The target is a HEAT repeat domain-containing protein from the Microgenomates group: MTGEVVESSQLIQALLEAAKKEQWETVDEKLIPQLGEVNSDTAAKELLGYVSDENPNIRDVVATSFAHLRGLNPEIESGVIEAMFKMAKKDKERYPAGRAAAYLLSLEKRPGLEDRVSHALEEFKRKAIQCNWTDDLKGAIPALESILS

The starting antibody Fv, numbered sequentially along each chain: VH: DVQLQESGPSLVKPSQTLSLTCSVTGDSSNVDDLSWIRKFPGNRLEYMGYVDYFGDTYYNPSLKSRISITRDTSKNQYYLDLNSVTTEDTATYYCANENLQYWGQGTLVTVSA VL: DIVLTQSPATLSVTPGNSVSLSCRASQSIYFNLHWYQQKSHESPRLLIKFAFISESGIPSRFSGSGSGTDFTLSINSVETEDFGMYFCQQSLDDFYTFGGGTKLEIK

The two are predicted to dock like this:
Amino acid sequence: MTGEVVESSQLIQALLEAAKKEQWETVDEKLIPQLGEVNSDTAAKELLGYVSDENPNIRDVVATSFAHLRGLNPEIESGVIEAMFKMAKKDKERYPAGRAAAYLLSLEKRPGLEDRVSHALEEFKRKAIQCNWTDDLKGAIPALESILS
Amino acid sequence: DVQLQESGPSLVKPSQTLSLTCSVTGDSSNVDDLSWIRKFPGNRLEYMGYVDYFGDTYYNPSLKSRISITRDTSKNQYYLDLNSVTTEDTATYYCANENLQYWGQGTLVTVSA
Amino acid sequence: DIVLTQSPATLSVTPGNSVSLSCRASQSIYFNLHWYQQKSHESPRLLIKFAFISESGIPSRFSGSGSGTDFTLSINSVETEDFGMYFCQQSLDDFYTFGGGTKLEIK
């Protein structure tokens, strides 16, 4: 079954609501997989409005969602990348910062970004060690294991 | 909800250090980075710098040799010191959170002999 | 430094008409551009974040557009309470910069 085309704003709002209620199984198993079926540009633009939300669960799901969007318009993708650099550097909570760092790690071979990503991940690693985040992050975000050894 | 309030002297003499305090009350979880901004008599805004949640500071290069921004996390207070002031430092000084969503009311500091 | 140039410096308008305010960045800042309103004797108020996203509680007559180097704040059907200063601000760098402001005044 090809399924109904999912309205991006309805999906994004459902993700935000589920994150607020800490319904992580719903987020991970039901809602995140639907991101492949929405207009990625529209979804990314809406999600950008929440990158600085006061609720760390919201920031976590926003960064996670960016990692599942495909085919972004280059200008929008550049905006997302800049937001992820900022989140990895400045977020006080381990999971949003870790999600952003994992996003950046996926870009480490991107032409033009190699040095900048490398510096950001070194700073993130230093912060994670300083804040005692490393064990939690390796468990929750396996992609980070390679940089938090 | 969060509230930010600036306090300190309203008059400072040239060559002295301008020292201001920003007190954060209410839901302080919305204030992790603290910024200082000033507005000159001609309506020009200047971002002065910030201190982040981890204690790292970032200063406007034009002020770097004179500015110090610090914090006391136990008091939810943030401090601005601006050394060697001149009359050109006369401005209204604001503190604000990291995304400049919440601002204090501002405090006018006049630098005059 | 990323320089933001606002134009016009002053914009006179009759209430009920629509206006557009311009902010130009000296280099691409992607969507990292925010708009503020400041009325006399008040602190700045965030209107638009990330070029086009309205802050909670902002009237729908305010909207933002643009990306890269050219940004616009639009006010549809200006109301008397809208008069004051408008500033753009970039958040791409670790320290932010502001535009010089546009004064919106009654014609």

All structures and binding outcomes here are computed, and none has been measured.

The first step swaps heavy-chain D to N at position 32 and D to G at 33, and light-chain I to S at 53. The variant is predicted to bind far more avidly than the starting design. Heavy-chain position 32 loses its salt bridge to target K92 but stays against it. Light-chain S53 gives up contact with target L48, which light-chain F31 and F50 now meet, perhaps because serine leaves room for their rings. All three swaps enter the working design.

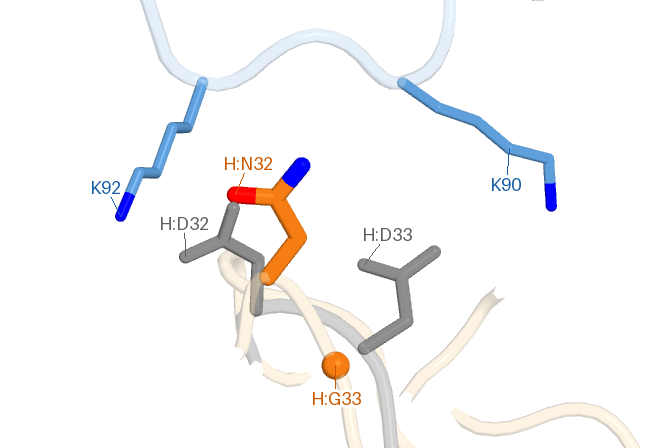
Heavy-chain D to N at 32 and D to G at 33 near target K90 and K92, with old side chains gray, new ones orange and target residues blue. In every panel, a dashed line is a polar contact in that particular model; some don't hold up in repeat predictions, and the text doesn't count them.

Next come heavy-chain F to D at position 54 and E to Y at 98. This is a much weaker predicted binder than the working design. The phenylalanine rests against target K127 and C131, whereas aspartate finds no lasting partner. Heavy-chain Y98 only grazes the target, and light-chain D94 loses its salt bridge to target K89.

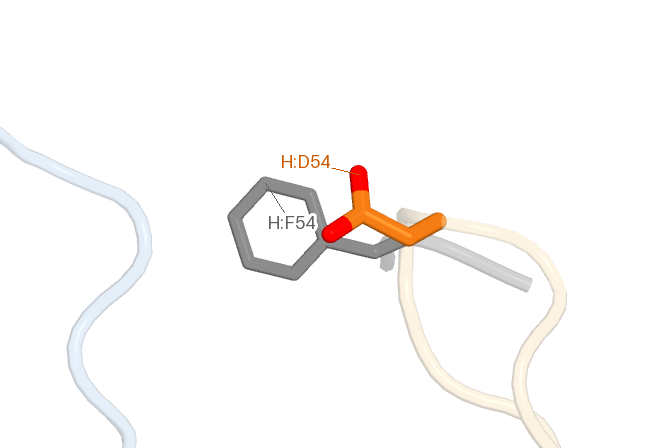
Heavy-chain F to D at 54, with the old binder overlaid on the new pose and no target residue near enough to draw.

The third step swaps heavy-chain Y to W at position 50, Y to F at 53 and F to Y at 54. Per the model, binding moves downward from the working design. Tryptophan touches target K90 without tyrosine's hydrogen bond, while heavy-chain Y54 bonds to the backbone of target D91 but leaves C131. Keeping these positions aromatic is apparently not enough.

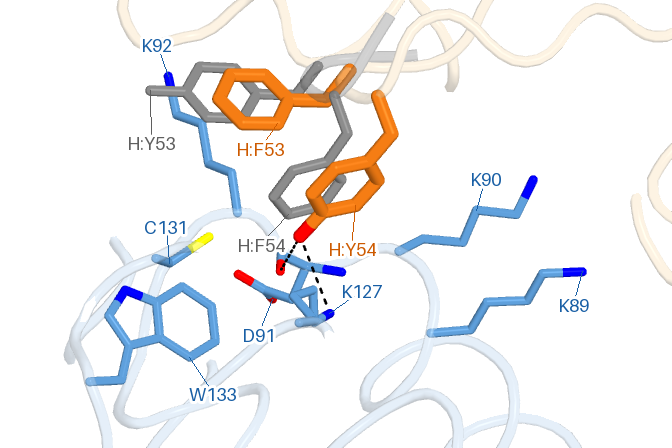
Heavy-chain Y to F at 53 and F to Y at 54 among target D91, K92, K127 and C131.

Heavy-chain Y to F at position 53 is now paired with F to G at 54. In the prediction, this renders the binder far less sticky. Heavy-chain F53 takes over the contacts with target K127 and C131, while glycine merely brushes target Q130. One ring seemingly cannot do the work of two, and glycine may also loosen the loop.

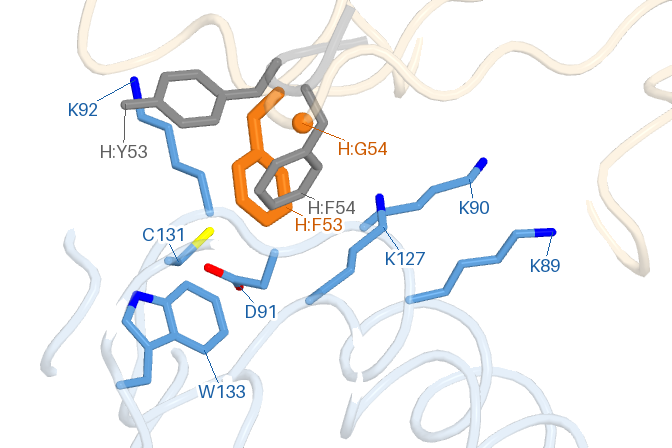
Heavy-chain Y to F at 53 and F to G at 54 near target K92, K127, C131 and W133.

The fifth step combines heavy-chain Q to K at position 101 with light-chain F to Q at 52. The computed outcome is a more stable complex. Where glutamine has no steady partner, heavy-chain K101 forms a salt bridge with target E54, and heavy-chain Y102 settles against the same glutamate. Light-chain position 52 touches target K45 either way, so the charge pair is the likelier cause. Both swaps join the working design.

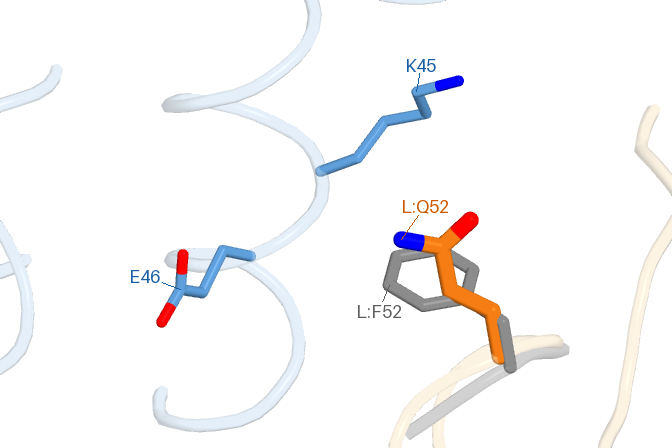
Light-chain F to Q at 52 beside target K45 and E46.

With heavy-chain S to I at position 29, N to T at 30 and G to E at 55, the variant is expected to bind about as well as the working design. Isoleucine's backbone hydrogen-bonds to target K92, threonine drops asparagine's contact with target E54, and the new glutamate finds no partner. Gains and losses may cancel, and the swaps are not kept.

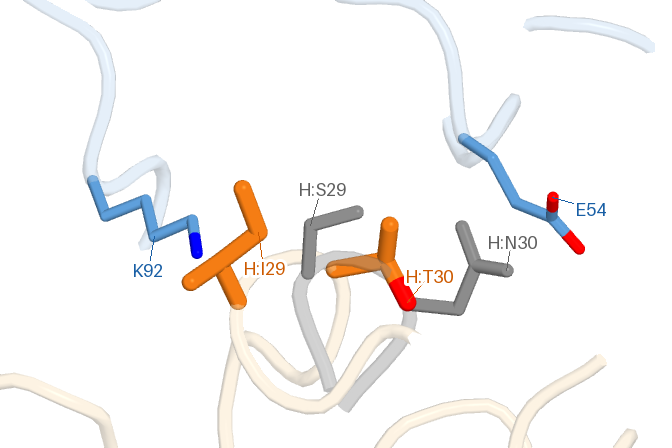
Heavy-chain S to I at 29 and N to T at 30 near target E54 and K92.

The seventh step repeats heavy-chain S to I at position 29, alongside light-chain S to D at 91 and F to L at 95. The result is a stronger predicted binder than the working design. Light-chain D91 keeps serine's backbone hydrogen bond to target K86 and adds a salt bridge to it. This probably explains the gain, since heavy-chain I29 only skims target K92 and light-chain L95 makes no steady contact. All three are carried forward.

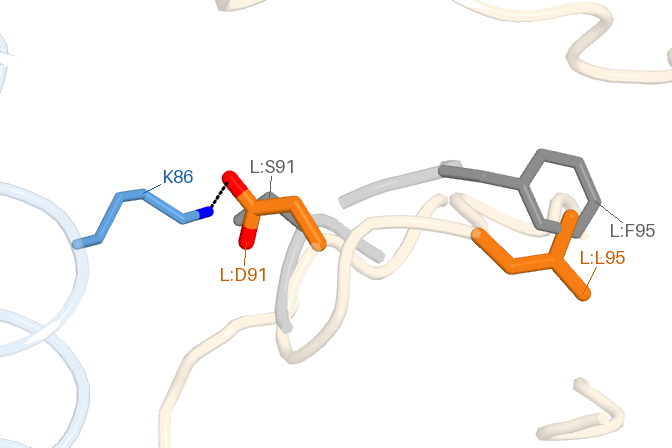
Light-chain S to D at 91 and F to L at 95, with target K86.

After heavy-chain Y to K at position 50, with light-chain S to Q at 28 and S to D at 53, modelled binding moves sharply downward. The binder cannot be placed reliably, so there are no new contacts to interpret. One possibility is repulsion, as lysine replaces a tyrosine that hydrogen-bonds to positively charged target K90.

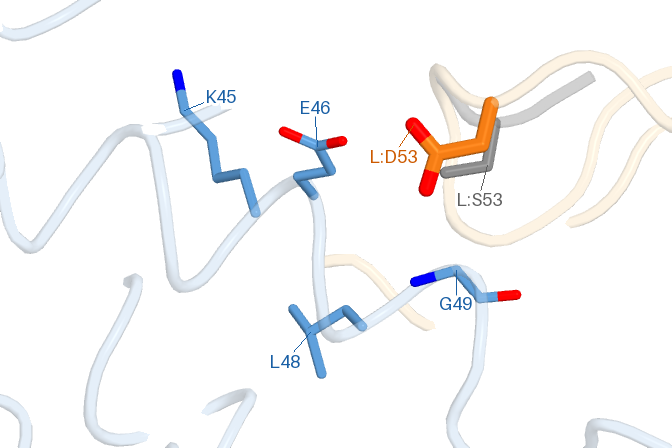
Light-chain S to D at 53, overlaid on the earlier design's pose near target K45, E46, L48 and G49.

The ninth step swaps heavy-chain I to V at position 29, and light-chain Y to F at 30 and S to L at 54. As modelled, the binder is about as sticky as before. Phenylalanine covers target S78, G79 and E82 just as tyrosine does, suggesting that the hydroxyl is dispensable on this helix. Valine's backbone bonds to target K92, and leucine makes no lasting contact. The working design stands.

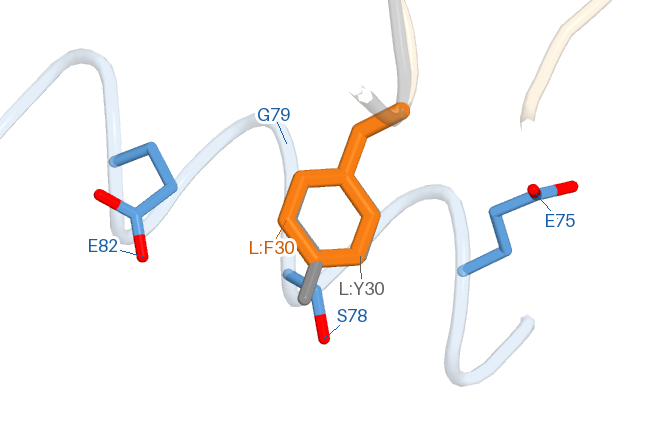
Light-chain Y to F at 30 beside target E75, S78, G79 and E82.

Heavy-chain N to T at position 30 and Y to F at 53 leave the computed stability of the complex essentially unchanged. Threonine again lets go of target E54, and phenylalanine lies against target K92 as tyrosine does. Neither the lost contact nor the hydroxyl appears important, and neither swap is kept.

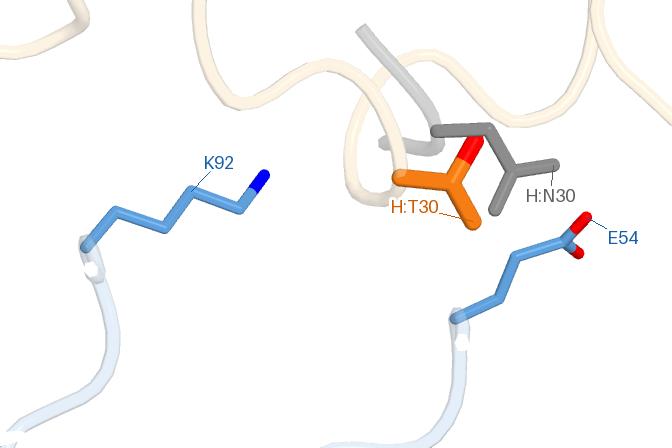
Heavy-chain N to T at 30 with target E54 and K92.

The eleventh step swaps heavy-chain N to K at position 30 and Y to W at 102, and light-chain Y to N at 30. The variant is predicted to bind less avidly than the working design. Lysine gains a salt bridge to target E54, but tryptophan loses tyrosine's hydrogen bond and close fit there. Light-chain N30 hydrogen-bonds to target S78 but no longer reaches E82. Either lost tyrosine could outweigh the new charge pair.

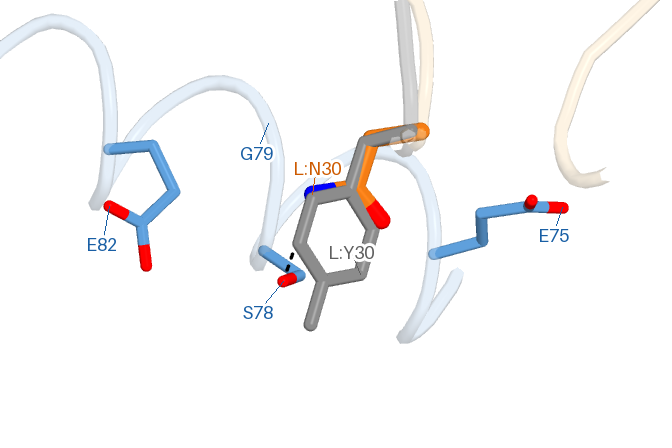
Light-chain Y to N at 30 near target S78, G79 and E82.

Heavy-chain N to K at position 30 returns, with heavy-chain F to R at 54 and light-chain Y to F at 30. In predicted binding, this variant is hardly different from the working design, which stays. Arginine gives up most of the ring's contacts but still lies along target K127 and hydrogen-bonds to Q130. These contacts, with the bridge from heavy-chain K30 to target E54, may offset the loss.

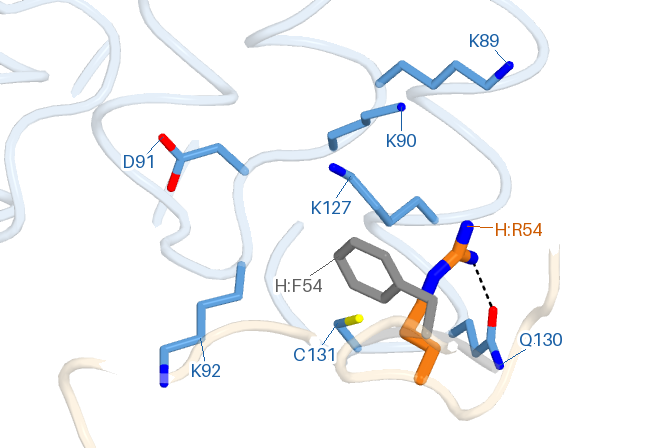
Heavy-chain F to R at 54 among target K92, K127, Q130 and C131.

The thirteenth step swaps heavy-chain N to D at position 32 and Y to F at 53. Per the model, binding moves neither up nor down appreciably, and the swaps are set aside. Aspartate loses asparagine's hydrogen bond to the backbone of target K90, while phenylalanine stays on target K92. Since this restores the starting aspartate, the first step's gain probably owes more to its other swaps.

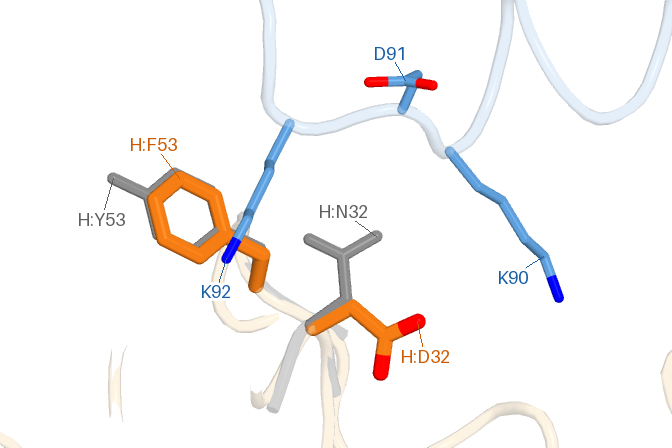
Heavy-chain N to D at 32 and Y to F at 53 near target K90, D91 and K92.

The next step swaps heavy-chain N to Y at position 30 and Y to G at 102, and light-chain Y to D at 30. The computed outcome is a greatly destabilized complex. Both heavy-chain positions lose hold of target E54. Light-chain D30 hydrogen-bonds to target S78 but gives up the ring's broad contact, and its charge may repel target E75 and E82. Consistent with this, light-chain F31 and G68 lose their contacts with E75.

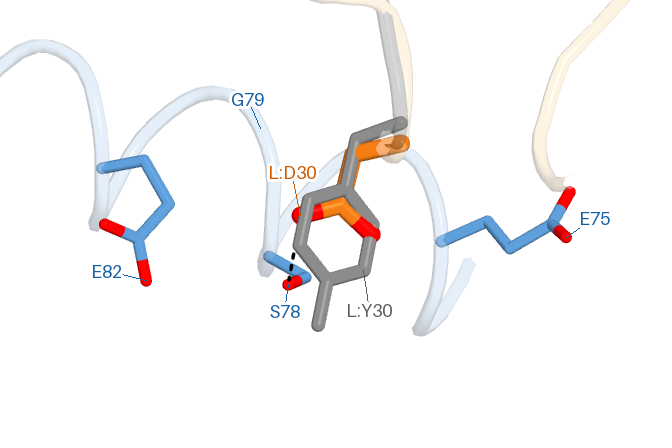
Light-chain Y to D at 30 beside target E75, S78, G79 and E82.

The best design overall comes from the seventh step and is predicted to bind far better than the start: VH: DVQLQESGPSLVKPSQTLSLTCSVTGDSINVNGLSWIRKFPGNRLEYMGYVDYFGDTYYNPSLKSRISITRDTSKNQYYLDLNSVTTEDTATYYCANENLKYWGQGTLVTVSA VL: DIVLTQSPATLSVTPGNSVSLSCRASQSIYFNLHWYQQKSHESPRLLIKFAQSSESGIPSRFSGSGSGTDFTLSINSVETEDFGMYFCQQDLDDLYTFGGGTKLEIK

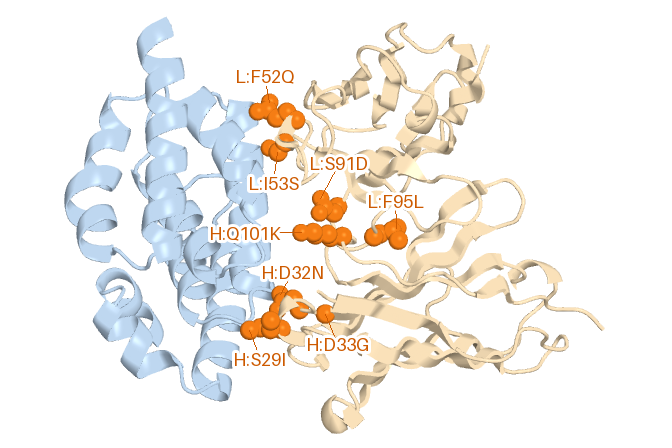
The whole final complex, with the target pale blue, the binder pale orange and side chains that differ from the start as orange spheres.

The predictions favor a binder that answers this target's charges. Acidic side chains meet its lysines: light-chain D91 at K86, light-chain D94 at K89 and K90, heavy-chain E98 at K90 and heavy-chain D56 at K127. Target E54 takes a positive charge and a hydrogen-bonding ring, supplied by heavy-chain K101 and Y102.

Aromatic rings provide much of the remaining contact. Heavy-chain Y50 meets target K90, and heavy-chain F54 covers target K127, C131 and W133. Either Y or F serves at heavy-chain 53 and light-chain 30. Light-chain F31 and F50 share the hydrophobic patch around target L48, in a design with small residues at light-chain 53 and heavy-chain 33.

The predictions disfavor variants with D, G or Y at heavy-chain 54, K or W at heavy-chain 50, G or W at heavy-chain 102, and N or D at light-chain 30. Each of these swaps is tested alongside others, so individual blame is uncertain. The pattern nonetheless favors adding complementary charges while preserving the rings already seated on the target.